# Designing a minibinder against MutT, substitution by substitution

The target is a protein from Bacillales annotated as DNA mismatch repair protein MutT, and the sequence used here may be one domain of it. Its binding site spans the N-terminal tail, several strands with their adjoining loops, and the beginning of a helix near the C-terminus.

Target sequence: MSKKSKTIIVAVKGVILYQGRILLIKRAAADSAGAGSWECAGGKIEFGESLEAALEREILEETGLAVTTKRILYAVTLLTDPARQVVIITYLCGALRDEVQLSEEHTDYRWCTVSDMNALLPPQIIADFTEHGIFELEGLLQ

Starting minibinder, 66 residues: METVKERFLRIAIQIYRENGVKDAEEEVEILWERLKDMEDNLAEMSDDELYDTLSEIFRNLHYMDI

Computed backbone of the complex, before any changes:
């Protein structure tokens, strides 16, 4: 059977703010389709899981950080393959500390200013952040 | 007559080259290996639909493993 049913998946991402900087993490090269890309921490929700619980769980798993989920910044939807649509809900999160312990899925991290983010992020994320005012968040270092 | 894979590669190569990907031929084979289980889904698309779909997938490669 080479035909897949169309699915819709919900994922959550965290813009994690600490002392005027936002955390980005770099995907491991073994993820060949998006290898080496910088992104916000997050992942798919599980059945029965609240959005905020899923986000805090994913962030803890990926970065070792316990964060507070503050509010939704924006949501988008996109296709990742011909039969898979993803709804991505991006939240503002606050961290009390900056000590990161990455899982094996990521190889690097950086607490970024706006300038750093523009240098590291993929074009699609830069476009989303521009459209939704992320680079203008209160307290964010330029 | 062009197979589903051959059509996929032709259109994907066009997209990758338009976006400046070095080694486009190698990269589209990697994409095919990830999407080949959907061959019947791909076969149902017109060339225009496949171009639009693969263009969106290309723009969203960093989300592919969510």
């Amino acid at each position: 059977m080479s035909k897949k049913s169309k699915t819709i998946i919900v994922a959550v991402k965290g813009v994690i703010l600490y002392q005027g900087r936002i955390l980005l993490i770099k995907r491991a090269a073994a993820d060949s389709a998006g290898a080496g890309s910088w992104e916000c921490a997050g992942g798919k929700i599980e059945f029965g899981e609240s959005l905020e619980a899923a986000l805090e769980r994913e962030i803890l798993e990926e970065t070792g950080l316990a964060v507070t989920t503050k509010r939704i910044l924006y949501a988008v939807t996109l296709l990742t393959d011909p039969a898979r649509q993803v709804v991505i809900i991006t939240y503002l999160c606050g961290a009390l500390r900056d000590e990161v312990q990455l899982s094996e899925e990521h190889t690097d991290y950086r607490w970024c200013t706006v300038s750093d983010m523009n240098a590291l992020l993929p074009p699609q994320i830069i476009a989303d952040f521009t459209e939704h005012g992320i680079f203008e968040l209160e307290g964010l270092l330029q | 007559m062009e197979t589903v894979k051959e059509r996929f590669l032709r259109i994907a190569i066009q997209i990758y080259r338009e976006n400046g990907v070095k080694d486009a031929e190698e990269e589209v084979e990697i994409l095919w290996e990830r999407l080949k289980d959907m061959e019947d889904n791909l076969a149902e698309m017109s060339d225009d639909e496949l171009y639009d779909t693969l263009s969106e997938i290309f723009r969203n490669l960093h989300y592919m493993d969510i």

All structures and effects on binding described here are computed, not measured.

In the starting model, binder Leu35, Met38 and Ile57 gather around the target loop carrying Asp81 and Pro82, while binder helix 3 lies against the target's Ser2, Lys3 and Lys4. In binder helix 4, Tyr63 rests on target Leu78, Ile88 and Ile125. Just beyond it, binder Asp65 forms a salt bridge with target Arg27.

Each mutant is built on the best design so far, called the reference, and compared with it. The starting design is the first reference.

## N41I+M64F

Benchmarked against the reference, N41I+M64F ranks about equally for predicted binding. In helix 3, binder Asn41 touches target Lys3 and hydrogen-bonds to the Lys4 backbone. Isoleucine has no polar group for that bond and only grazes the target, and neighbouring binder Asp40 loses its hold on the tail. In helix 4, position 64 makes marginal contact with either side chain. The contacts do not explain why these losses go unpenalized. Neither substitution is kept.

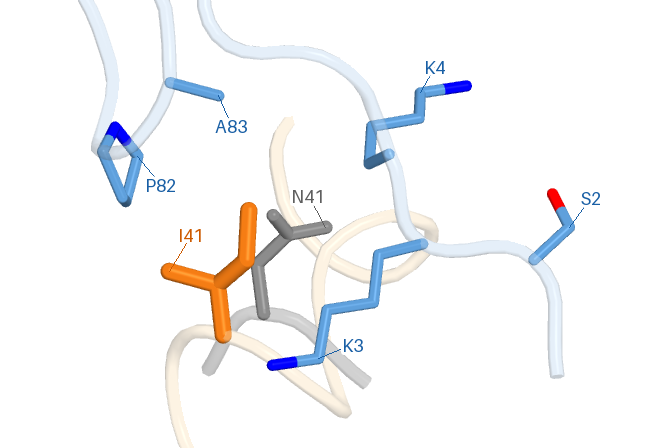
N41I is shown with target Ser2, Lys3, Lys4, Pro82 and Ala83, with the old side chain in gray, the new one in orange and target residues in blue. Only one of the repeated predictions is pictured each time, with dashes for its possible hydrogen bonds; some don't hold up in repeat predictions, and the text doesn't count them.

## L42M

L42M is assessed against the reference, and its predicted binding is judged better. Both side chains reach from helix 3 to target Pro82. Elsewhere, binder Asn41 and Asp65 gain packing against target Lys4 and Arg27, respectively, while binder Leu35 leaves Pro82 and binder Asp40 loses its backbone hydrogen bond to target Ser2. Flexible, unbranched methionine may fit the proline ring more comfortably, though the contacts leave the cause open. L42M is carried forward.

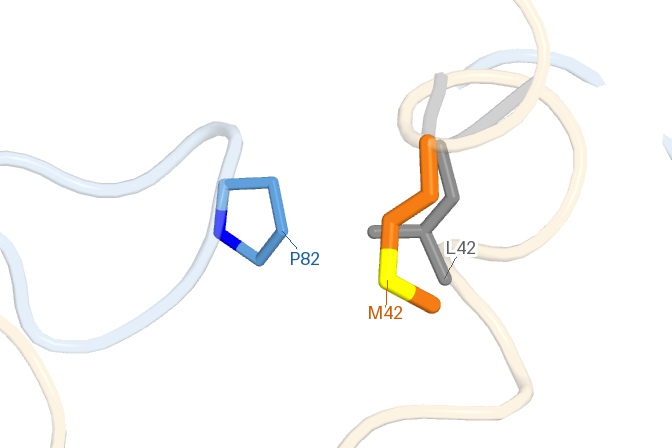
L42M is shown beside target Pro82.

## I30K+H62P

Think of I30K+H62P as a predicted upgrade to binding. In helix 2, binder Ile30 only brushes target Ala33, and lysine finds no lasting partner. In helix 4, proline keeps the contacts of His62 with target Pro122 and Ile125 but gives up Gln124.

Nearby, binder Asn60 gains a hydrogen bond to the target's Leu79 backbone, binder Tyr63 gains one to target Asp128, and binder Met64 settles on target Thr80. Binder Met45 and Ile66 lose contact with target Pro82 and Lys44, respectively. Proline restricts the backbone and may reseat the end of the helix, but neither substitution is tested alone. Both join the reference.

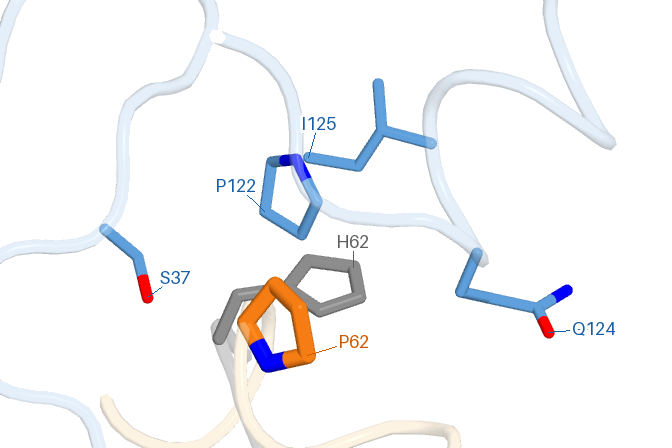
H62P is shown with target Ser37, Pro122, Gln124 and Ile125.

## D40N+N41E

Computed against the reference, D40N+N41E comes out negative for binding. Binder Asp40 and Asn41 together cover the target tail from Met1 to Lys4, each hydrogen-bonding to its backbone. Asn40 makes no stable contact, Glu41 hardly reaches Lys4, and binder Met42 comes away from target Pro82. The pair's net charge is unchanged, which suggests that the placement of polar groups matters beside this lysine-rich tail. The reference stays.

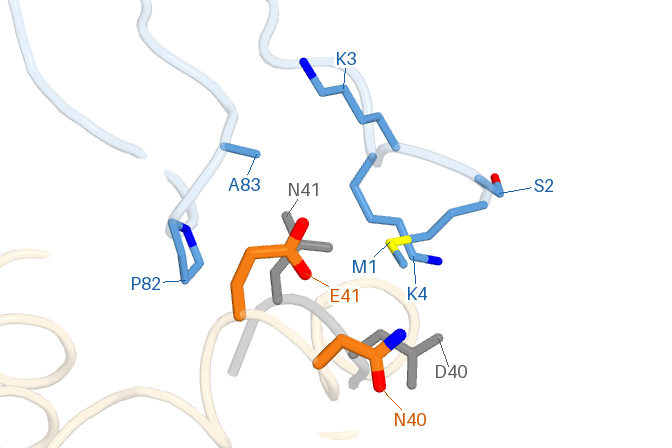
D40N and N41E are shown with target Met1 through Lys4, Pro82 and Ala83.

## I66F

Set against the reference, I66F ranks lower for predicted binding. The binder's C-terminal Ile66 lies on target strand residues Ala11, Lys13 and Ile88, and its backbone hydrogen-bonds to target Arg84. Phenylalanine keeps Ala11 and Lys13 and reaches Gly43 and Lys44, but loses Ile88 and the Arg84 bond. The ring may be too bulky to sit where isoleucine does. Ile66 is retained.

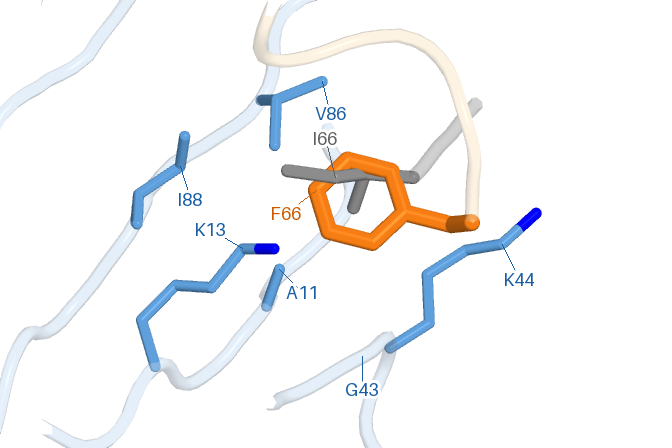
I66F is shown with target Ala11, Lys13, Gly43, Lys44, Val86 and Ile88.

## E44W+Y63E

When E44W+Y63E is weighed against the reference, its predicted binding is judged far worse. In the reference, binder Glu44 in helix 3 forms a salt bridge with target Lys3. Binder Tyr63 covers target Leu78, Ile88 and Ile125 and hydrogen-bonds to Asp128. The mutant cannot be placed reliably on the target, so its contacts are unknown. Tryptophan cannot form the salt bridge, and Glu63 would bring negative charge to a hydrophobic patch beside an aspartate, so either could contribute. Both are discarded.

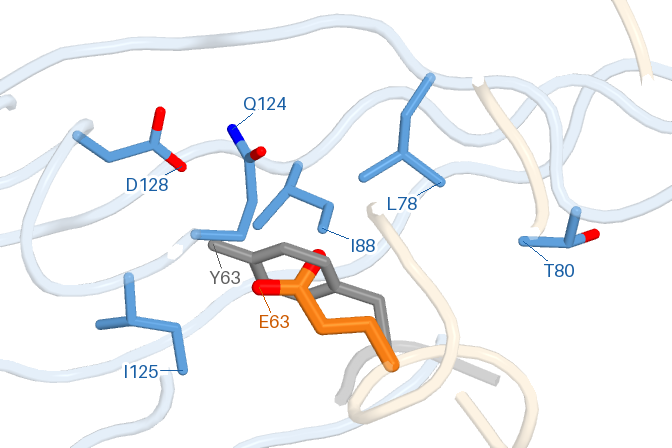
Y63E is shown with target residues including Leu78, Ile88, Ile125 and Asp128.

## I66Y

Read I66Y as a downgrade to modelled binding. Tyrosine keeps the backbone bond to target Arg84, adds a hydrogen bond to Lys13 and spreads onto Gly43, Lys44 and Val86. Like phenylalanine, however, it loses target Ile88. That shared loss suggests that a compact aliphatic side chain reaching Ile88 is worth more than an aromatic ring's wider coverage. Ile66 again stays.

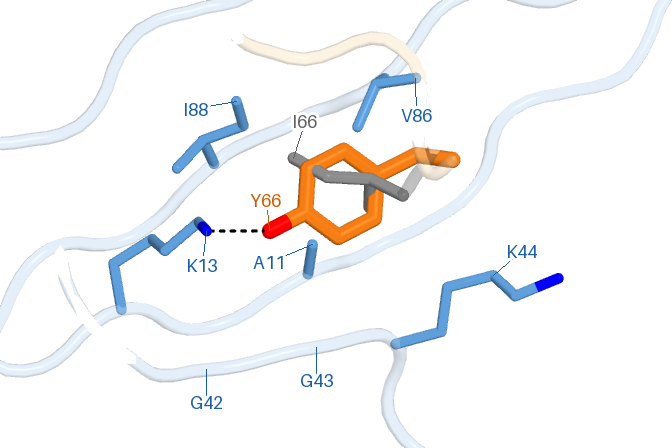
I66Y is shown with target residues including Ala11, Lys13, Lys44, Val86 and Ile88.

## Y63V

For Y63V, the computed effect on binding is negative. Valine still touches target Leu78, but it no longer reaches Ile88 or Ile125 and has no hydroxyl to offer Asp128. Binder Pro62 also loses target Ile125. Hydrophobicity alone seems insufficient here: tyrosine can both span the patch and bond at its polar edge. The reference keeps Tyr63.

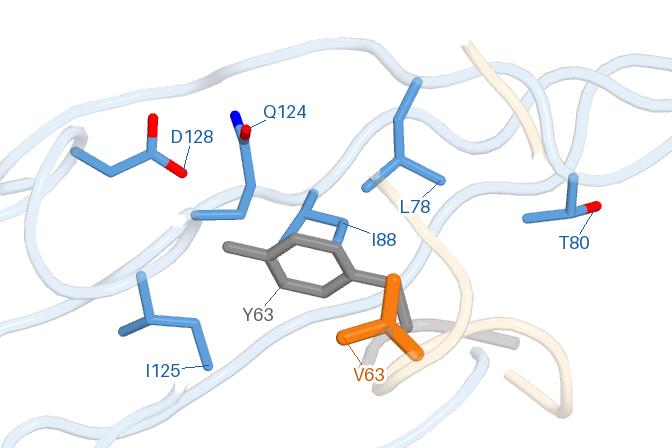
Y63V is shown with target Leu78, Thr80, Ile88, Gln124, Ile125 and Asp128.

## T53M

Compared with the reference, T53M ranks lower for expected binding. This helix 4 position touches target Pro82 with either side chain. Around it, binder Met38 shifts from target Asp81 to Ala83, binder Asp40 leaves target Lys3, and binder Asn41 loses its bond to the target's Lys4 backbone. The longer side chain may crowd the loop and disturb these neighbours. Thr53 remains.

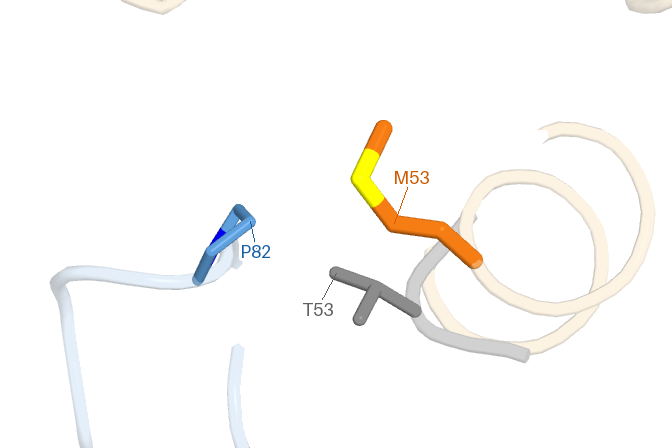
T53M is shown beside target Pro82.

## E44I+D65E

E44I+D65E is evaluated against the reference, and its modelled binding is judged worse. Binder Ile44 still lies against target Lys3 but cannot form the salt bridge. In the binder's C-terminal loop, Glu65 preserves the salt bridge to target Arg27 and trades contact with Asp31 for a hydrogen bond to Ser32. The lost charge pair is a plausible cost, although the two substitutions cannot be separated. Neither is adopted.

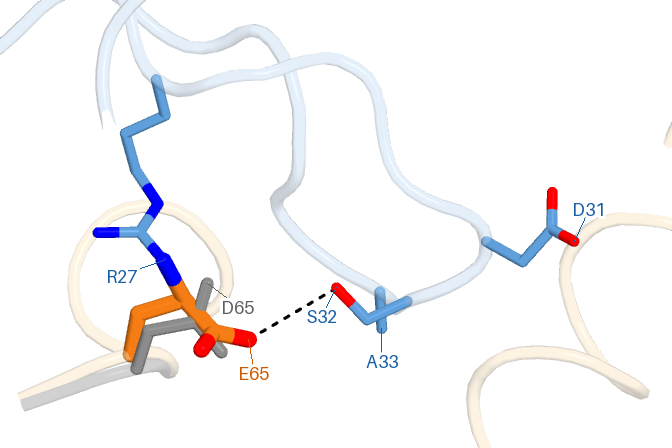
D65E is shown with target Arg27, Asp31, Ser32 and Ala33.

## D40E

Think of D40E as a roughly neutral substitution for predicted binding. Glutamate covers target Met1, Ser2 and Lys3 as aspartate does, and the hydrogen bond moves from the backbone of Ser2 to that of Lys3. The tail appears to accommodate a longer side chain with the same chemistry. With no clear gain, Asp40 stays.

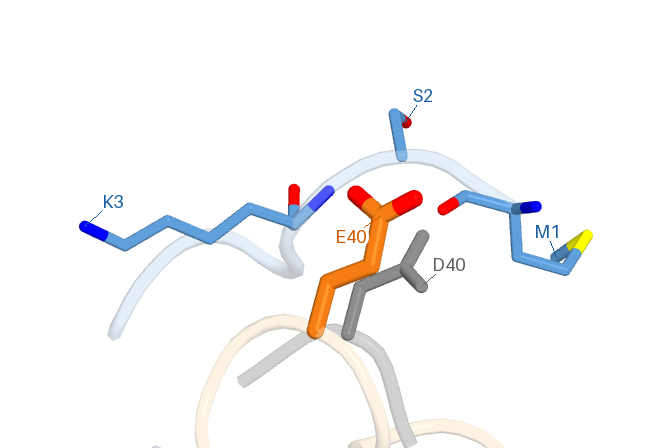
D40E is shown with target Met1, Ser2 and Lys3.

## R34G+D40P

Computed against the reference, R34G+D40P is unfavorable for binding. In helix 2, binder Arg34 skims target Asp31 and Ala33, whereas glycine makes no persistent contact. Binder Pro40 still touches target Met1, Ser2 and Lys3, but lacks aspartate's charge and its hydrogen bond to Ser2. That loss could matter, as could glycine's tendency to loosen a helix. The reference is unchanged.

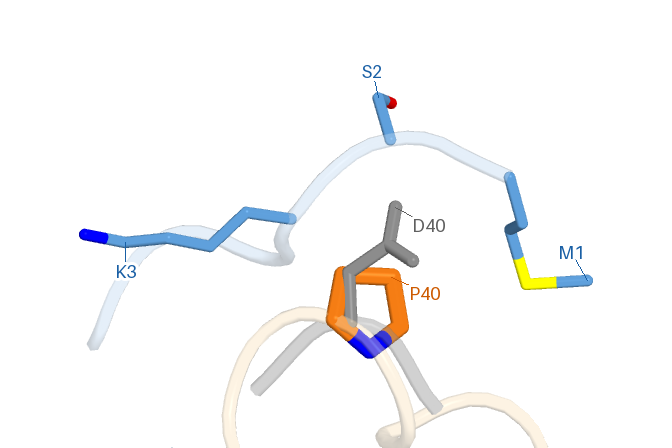
D40P is shown with target Met1, Ser2 and Lys3.

## N41I

Benchmarked against the reference, N41I alone ranks lower for predicted binding. Isoleucine rests on target Lys4 and Ala83 but forfeits the bond to the Lys4 backbone. Binder Asp40 loses its bond to target Ser2, and both it and binder Glu44 lose packing against target Lys3. Asparagine therefore seems to help organize the tail contacts in this reference. The earlier tie for N41I+M64F involves a different reference, so it does not show that M64F compensates. Asn41 is retained.

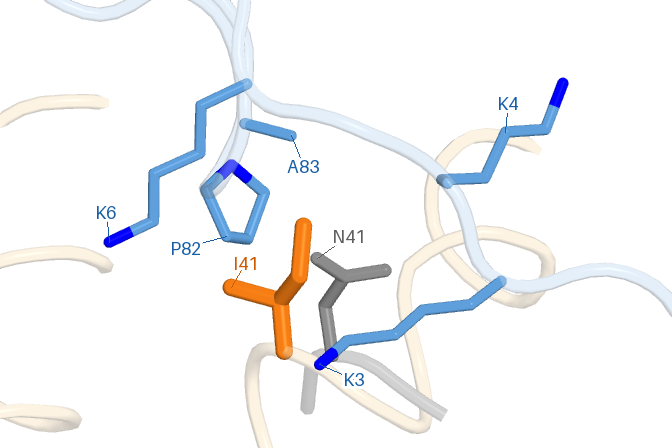
N41I is shown with target Lys3, Lys4, Lys6, Pro82 and Ala83.

## L61E

When L61E is assessed against the reference, its predicted binding is judged about equivalent. In helix 4, binder Leu61 now makes only glancing contact with target Ala33 and Gly34, and glutamate has a similarly faint contact with target Ser37. The position is probably peripheral enough to tolerate a charge. Leu61 stays.

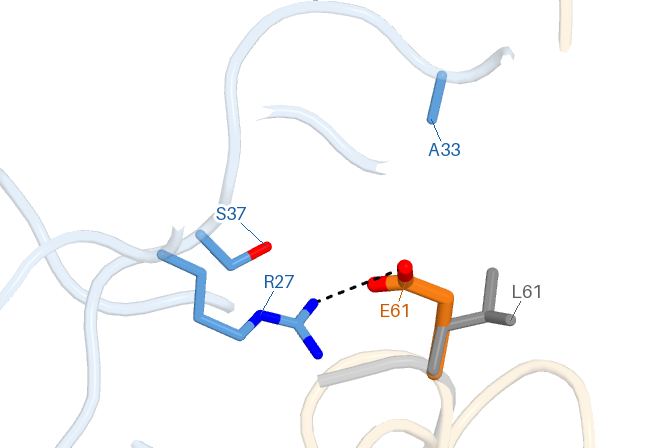
L61E is shown with target Arg27, Ala33 and Ser37.

## R34Y+E44Y

Regard R34Y+E44Y as a predicted downgrade to binding. Binder Tyr34 only brushes target Ala33, Thr80 and Arg84, remaining about as marginal as arginine. Binder Tyr44 lies against target Lys3 without the salt bridge. Every mutant that removes Glu44 fares worse, which points to that charge pair, though each also carries another substitution. Neither tyrosine is kept.

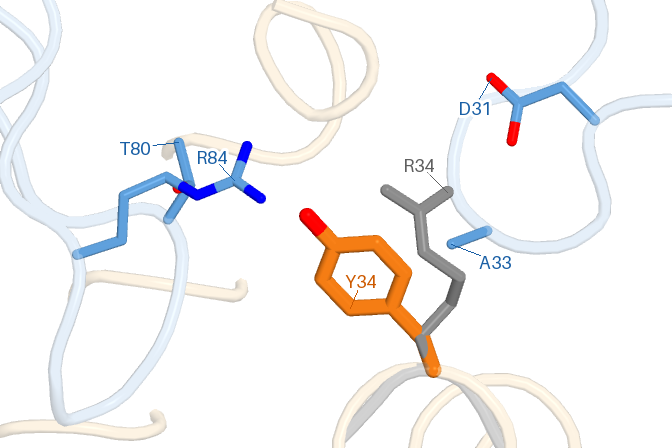
R34Y is shown with target Asp31, Ala33, Thr80 and Arg84.

## M38S

Computed against the reference, M38S comes out strongly positive for binding. Binder Met38, in the loop between helices 2 and 3, lies against target Lys4, Asp81 and Pro82. Serine gives up Lys4, keeps Pro82 and hydrogen-bonds to Asp81. Binder Arg34 and Leu35 also close onto target Ala33 and Pro82, respectively. A small hydroxyl side chain probably suits the aspartate better than a long nonpolar one, and may let helix 2 approach more closely. M38S is carried forward.

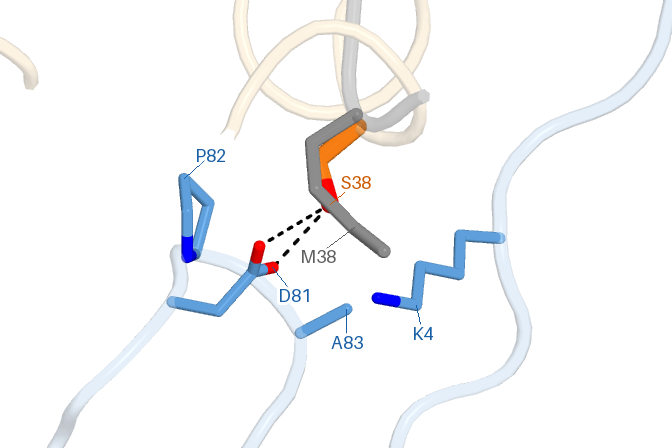
M38S is shown with target Lys4, Asp81, Pro82 and Ala83.

## I30K+M38S+L42M+H62P

The best design overall combines these substitutions, and its predicted binding is far better than that of the starting design. Its interface is modelled with confidence.

Final sequence: METVKERFLRIAIQIYRENGVKDAEEEVEKLWERLKDSEDNMAEMSDDELYDTLSEIFRNLPYMDI

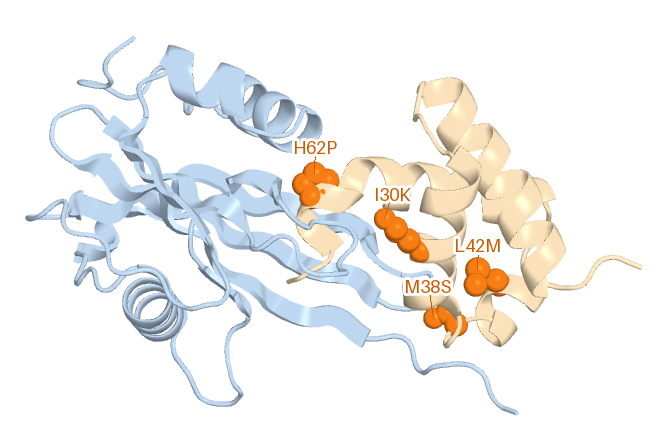
The whole final complex is shown with the target in pale blue, the binder in pale orange and the side chains that differ from the start as orange spheres.

## What this target wants from a binder

Around the target's Asp81 and Pro82, the predictions favor a small hydrogen-bonding side chain, serine, at binder position 38, supported by nonpolar Leu35, Met42 and Ile57. Extra bulk is not reliably useful, since position 53 prefers threonine to methionine. Binder Glu56 and Asn60 hydrogen-bond to the adjoining target strand at Leu79, although neither is varied here.

Along the target's N-terminal tail, the predictions favor polar partners: aspartate or glutamate at binder position 40, asparagine at 41 and, on the evidence of paired substitutions only, glutamate at 44 opposite target Lys3.

At the binder's C-terminal end, they favor tyrosine at 63 to span the hydrophobic patch and reach target Asp128, and isoleucine at 66 to touch target Ile88. Either acidic residue at binder position 65 pairs with target Arg27. Binder Pro62 and Lys30 are favored as a pair, while position 61 accepts leucine or glutamate.

The models argue against aromatic rings at binder position 66, a short side chain at 63, and giving up the polar contacts between helix 3 and the target's tail.